Researcher: One lysine stands out on this target, the small ribosomal subunit protein bS16 from Gammaproteobacteria. It projects from a helix, with glutamates from the starting minibinder paired against it.

The target is: MLKIRLSRLGRKKRPFYRVIVTNNLNSRDGKFIEKIGFFDPLKSKKSGIQLNIKRLNHWINFGAKVSKRVSYIIKRNISKDINEK

The starting binder is: GEEEEEIEEKIFKKLAKEALDLFREEYKKNEESKSFKEVYKALEKFAKSSNGDIEGFFVLILLKLNENDFPRDFVKKMIKLLDKYEEELLKNQ

Modelled complex:
Amino acid sequence: MLKIRLSRLGRKKRPFYRVIVTNNLNSRDGKFIEKIGFFDPLKSKKSGIQLNIKRLNHWINFGAKVSKRVSYIIKRNISKDINEK
Amino acid sequence: GEEEEEIEEKIFKKLAKEALDLFREEYKKNEESKSFKEVYKALEKFAKSSNGDIEGFFVLILLKLNENDFPRDFVKKMIKLLDKYEEELLKNQ
Repeated sequence: MLKIRLSRLGRKKRPFYRVIVTNNLNSRDGKFIEKIGFFDPLKSKKSGIQLNIKRLNHWINFGAKVSKRVSYIIKRNISKDINEK
Repeated sequence: GEEEEEIEEKIFKKLAKEALDLFREEYKKNEESKSFKEVYKALEKFAKSSNGDIEGFFVLILLKLNENDFPRDFVKKMIKLLDKYEEELLKNQ
């Protein structure tokens, strides 16, 4: 089952995440198909998220299941940008 | 479990219908906008081919709104629709 999920990096007080596409539930070992972005929760929303939009679109349309954590982060960051424009 | 998945599929179908209807209505008002037509087709294709992936659909809508310069009142309507269904999903947790 293809999934788009967060993979935690960084230290205890300096968390940093990769947005990855993986083929199984055991992505903790860092095994994944593709890195499509990152998320730094300590930075502002725009500078804290970087996503390859084309690859995200591709994998969503290919049937990859978006995790609730990825969906939530995207909703919060993108929705605020849209409303502020 | 299985009951939660049936509820999410029902919510997904309602969201997909309402979102596609909103895009269709706005396209009728603004026939010169290639963007409305292209986004409608992408969302329709996803809705037909997805297996109840409401989170993926939600994200796809947000990406399309961010990539395109849609009228502000339409964007607000769409965001309200997404908020409505996000709340409905949380009630069924």

How does the binder sit around that lysine?

Modeller: All structures and outcomes here are computed, with no experimental check. Binder E55 and E86 form the salt bridges to that lysine, target K75. The binder's third helix lays V59 and L63 against a largely hydrophobic surface that includes target L56, I60 and I74. This design is our first reference, the best so far, which each new design modifies and is compared with.

Researcher: What does F to E at position 46, in the binder's second helix, do?

Modeller: Predicted affinity is about level, so the reference stays. F46 rests against target I60, while the glutamate finds no lasting partner. Binder E55 also loses its polar bonds, but D83 pairs with target K75, and V59 and L62 add hydrophobic contacts, which may compensate.

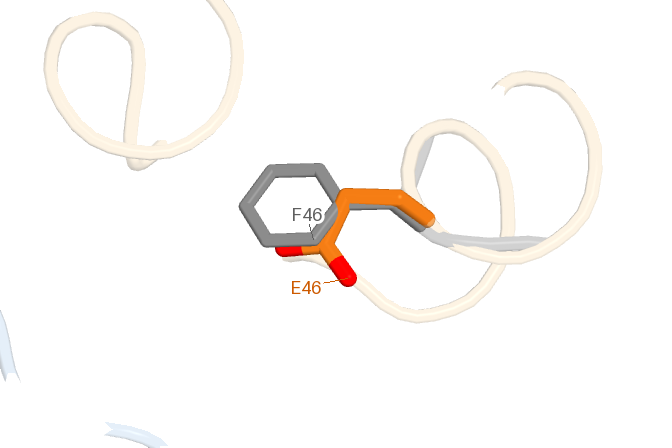
F to E at position 46, with no target residue near enough to draw; close-ups show old side chains in gray, new ones in orange and target residues in blue. Throughout, dashed lines are the polar contacts of just the one model drawn; some don't hold up in repeat predictions, and the text doesn't count them.

Researcher: And V to L at position 75, in the fourth helix?

Modeller: It comes out even in the prediction and is not kept. Leucine settles against target I82, which valine only grazes. Binder L62 gains target I78 while N66 loses I82, so this looks like an exchange of contacts.

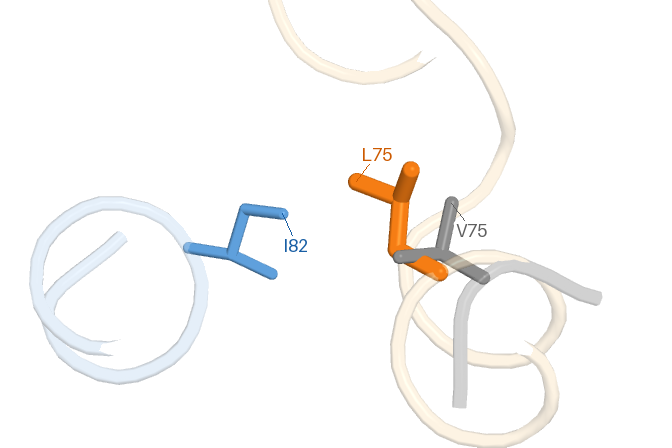
V to L at position 75, beside target I82.

Researcher: What about E to D at position 8 with L to F at position 65?

Modeller: The pair comes out behind in the prediction, and we drop it. In the reference, binder E8 on the first helix brushes target K68, and L65 on the third brushes target I82. The new design cannot be placed reliably, so contacts offer no explanation, and neither substitution can be singled out.

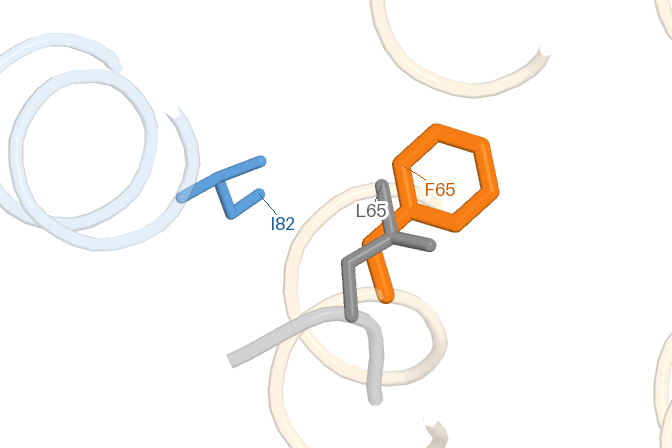
L to F at position 65, beside target I82.

Researcher: Suppose we make only E to W at position 8?

Modeller: That is expected to hurt, so E8 stays. A bulky ring replaces an acid near target K68, but the binder's placement is again too uncertain to show why it matters.

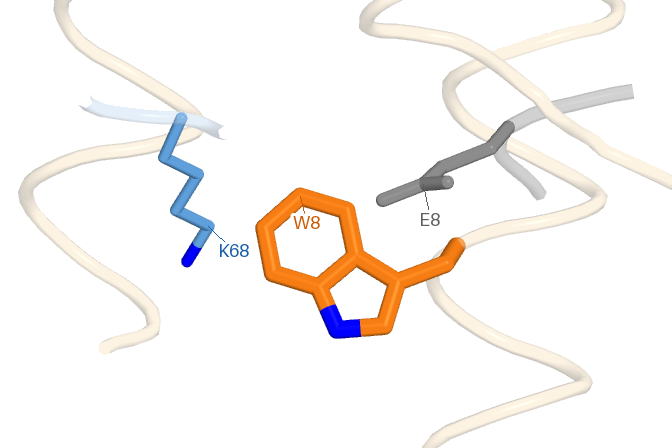
E to W at position 8, beside target K68.

Researcher: How does G to A at position 56, in the third helix, fare?

Modeller: Predicted affinity rises sharply, and this becomes the reference. Glycine only skims target I60 and V66, whereas alanine's methyl group nestles against V66. Binder D53 gains a hydrogen bond to the V66 backbone, and E55 reaches V66 and switches its salt bridge from target K75 to K68. Alanine probably fills a small gap and steadies the helix, seating it against this target loop.

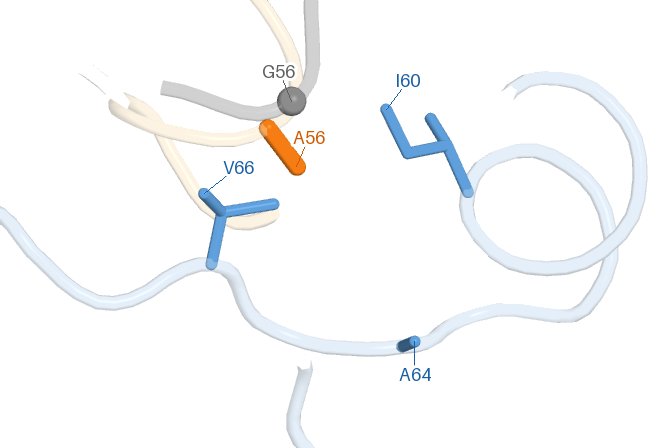
G to A at position 56, with target I60, A64 and V66.

Researcher: Next door, what happens with E to Y at position 55?

Modeller: By the model, it is more likely to bind, and we carry it forward. Tyrosine lies against target V66, K68 and S71, as glutamate does, but gives up the salt bridge to K68 and the hydrogen bond to S71. Binder Q93 now hydrogen-bonds to K68. I infer that a broad ring, covering the valine and the lysine's carbon chain, suits this patch better than a charge.

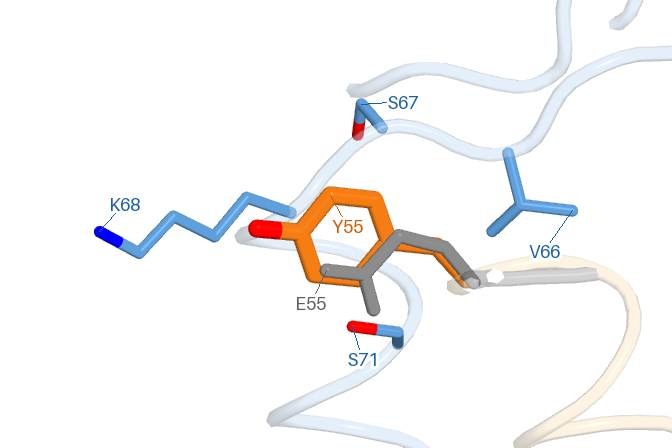
E to Y at position 55, with target V66, S67, K68 and S71.

Researcher: Take L to W at position 63 together with V to L at position 75.

Modeller: That design falls far behind in the prediction and is discarded. Binder L63 sits among target I53, L56 and N57; tryptophan keeps I53 and reaches L51 but loses the other two. Binder N66 also lets go of target I82 and K85. Position 75 touches I82 either way, and leucine there is neutral on the earlier reference, so an oversized tryptophan is the likelier cause, though it is not isolated.

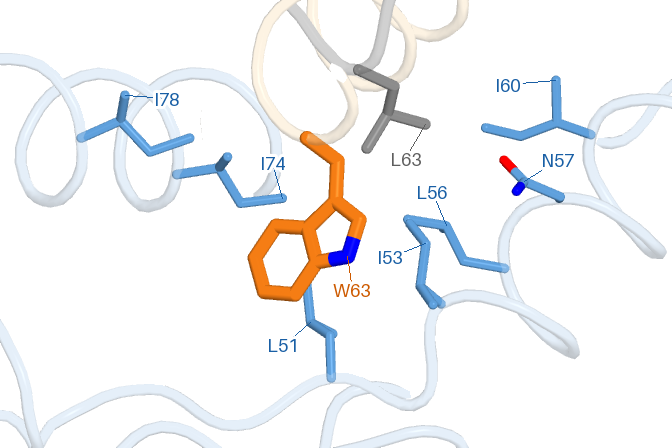
L to W at position 63, with target L51, I53, L56, N57, I60, I74 and I78.

Researcher: And L to G at position 60 with E to I at position 86?

Modeller: Together they are computed to be unfavorable, leaving the reference unchanged. Glycine gives up most of binder L60's contact with target I60 and may loosen the third helix. On the fourth, isoleucine leans on target Y72 and K75 but cannot keep glutamate's salt bridge to K75. Either substitution could be responsible.

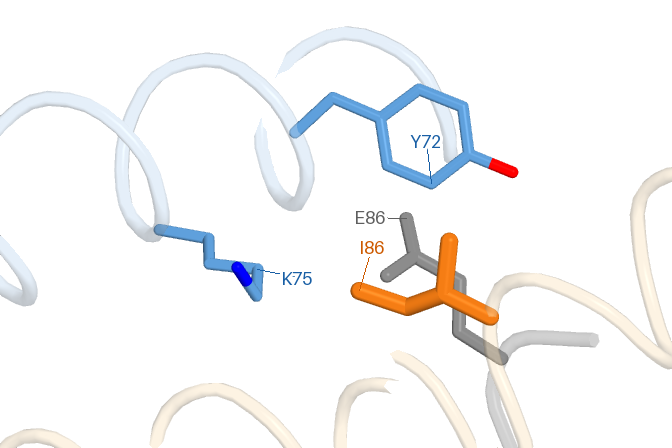
E to I at position 86, with target Y72 and K75.

Researcher: At the binder's C-terminus, what of Q to N at position 93?

Modeller: No real change is predicted, and Q93 remains. The shorter amide loses the hydrogen bond to target K68, which suggests that this bond from a chain end contributes little.

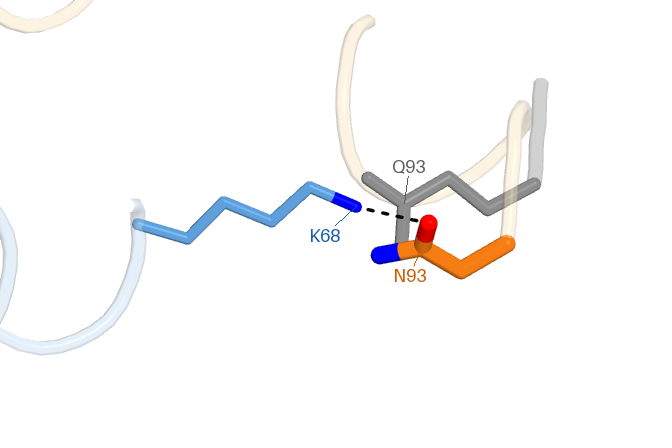
Q to N at position 93, beside target K68.

Researcher: Does E to G at position 67, late in the third helix, matter?

Modeller: It is expected neither to help nor to hurt, so we leave it out. Glutamate's hydrogen bond to target N57 disappears, and glycine makes no regular contact. Binder R72 regains a bond to the target K85 backbone, possibly offsetting the loss.

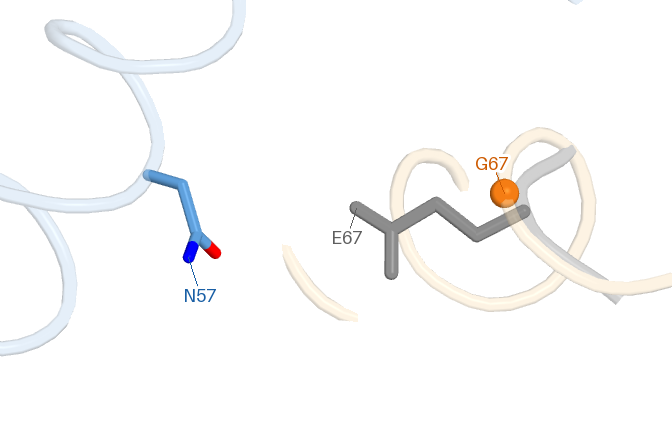
E to G at position 67, beside target N57.

Researcher: How about D to S at position 83, in the fourth helix?

Modeller: Predicted affinity holds roughly steady, and the reference stands. Aspartate forms a salt bridge with target K75, which serine hardly reaches. Binder E86 still pairs with that lysine, perhaps making another acid redundant.

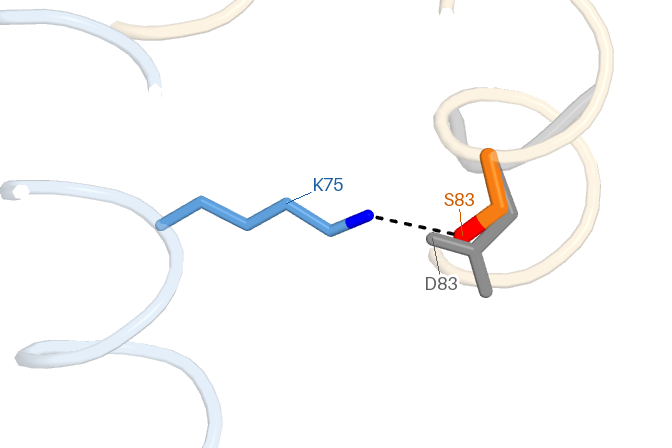
D to S at position 83, beside target K75.

Researcher: What follows from L to A at position 63?

Modeller: Predicted affinity falls steeply, so leucine stays. Alanine scarcely reaches target I53, L56 and N57, and binder N66 loses its hold on target I78, I82 and K85. New contacts nearby do not make up for it. Taken with the tryptophan design, this suggests a spot that needs filling with something of about leucine's size.

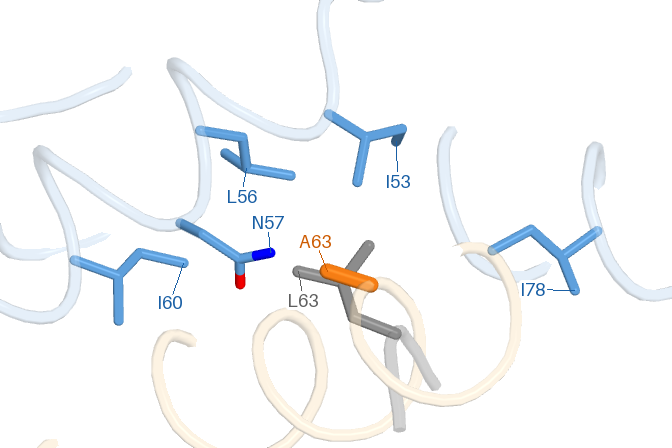
L to A at position 63, with target I53, L56, N57, I60 and I78.

Researcher: Consider D to N at position 53 with I to L at position 79.

Modeller: This pair comes out ahead in the prediction and becomes the reference. In the loop before the third helix, asparagine keeps aspartate's contact with target K65 and its hydrogen bond to the V66 backbone. Binder N51 and G52 now meet target G63, G52 through a backbone-to-backbone hydrogen bond, and Y55 adds target S67. On the fourth helix, isoleucine grazes target S79, while leucine also brushes I82 and N83. A neutral amide may let the loops lie closer, but the credit cannot be divided.

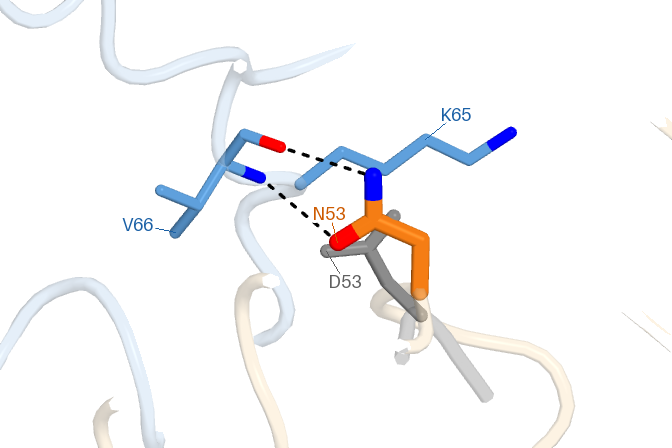
D to N at position 53, with target K65 and V66.

Researcher: What about N to Y at position 68 with V to I at position 75?

Modeller: The prediction is close to a tie, and neither is adopted. In the loop after the third helix, tyrosine touches target K85 as lightly as asparagine does. Isoleucine makes fuller contact with target I82 than valine, without evident benefit.

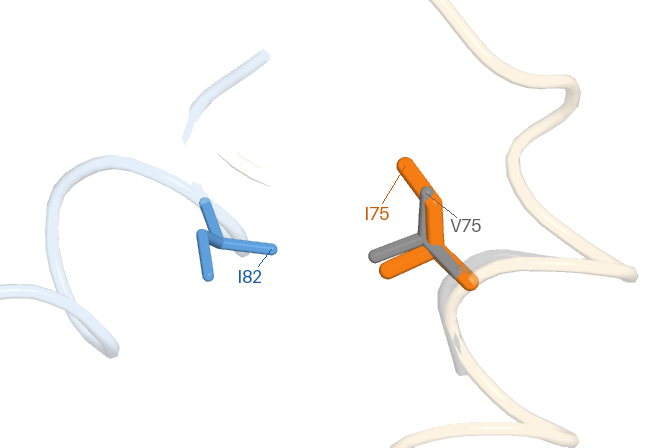
V to I at position 75, from the paired design, beside target I82.

Researcher: And V to I at position 75 alone?

Modeller: Again it is computed to be neutral, so valine remains. Isoleucine reaches target I82, much as leucine does, and extra contact at this edge seems to add little.

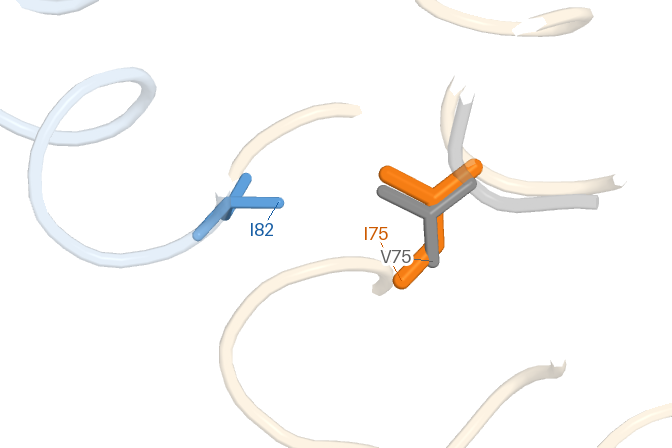
V to I at position 75 alone, beside target I82.

Researcher: What does K to R at position 76 bring?

Modeller: By the model, binding is about as likely as before, and we keep lysine. Neither side chain on this part of the fourth helix stays in contact with the target, and the charge is unchanged.

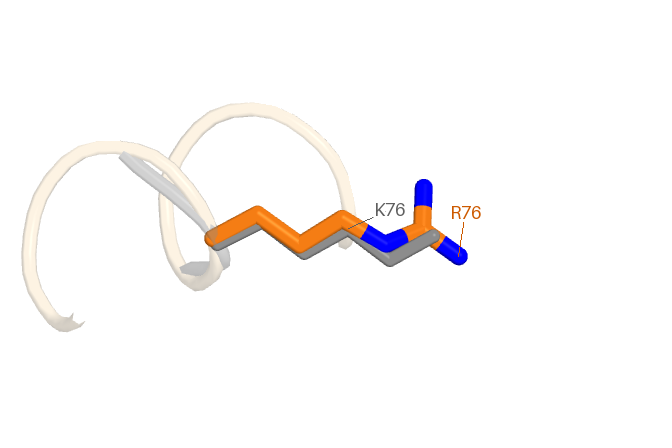
K to R at position 76, with no target residue near enough to draw.

Researcher: Which design is best overall?

Modeller: The one carrying G to A at position 56, E to Y at position 55, D to N at position 53 and I to L at position 79. It comes out far ahead of the start in the prediction, with a confidently modelled interface.

Its sequence is: GEEEEEIEEKIFKKLAKEALDLFREEYKKNEESKSFKEVYKALEKFAKSSNGNIYAFFVLILLKLNENDFPRDFVKKMLKLLDKYEEELLKNQ

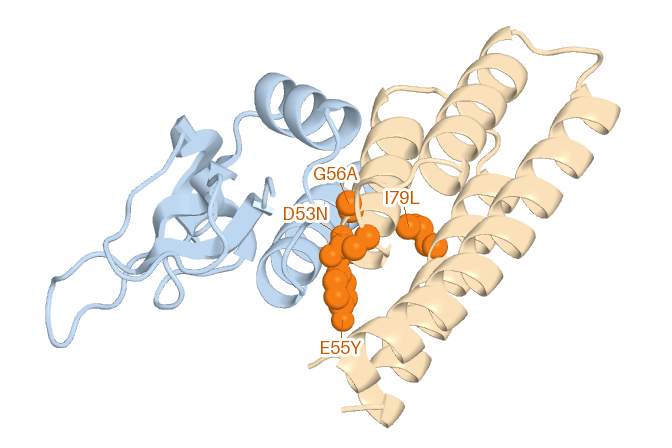
The final complex, with the target in pale blue, the binder in pale orange and side chains that differ from the start as orange spheres.

Researcher: So what does this target want from a binder?

Modeller: The predictions favor a helix with well-fitted hydrophobic side chains. That means leucine at binder position 63 against target I53, L56 and N57, alanine at 56 against target V66, and tyrosine at 55 across target V66 to S71. Binder V59, L60, L62 and N66 complete that face, though none is varied alone. The preceding binder loop, with N53, hydrogen-bonds to the target backbone at G63 and V66.

The best design also keeps acids beside target K75, although D83 seems dispensable while E86 is present. Extra bulk near target I82 brings no predicted gain, and the hydrogen bonds from binder E67 and Q93 look optional. The predictions argue against glycine at binder position 56, much smaller or larger side chains at 63, and tryptophan at 8. They also disfavor, as pairs, G60 with I86 and D8 with F65 in the binder.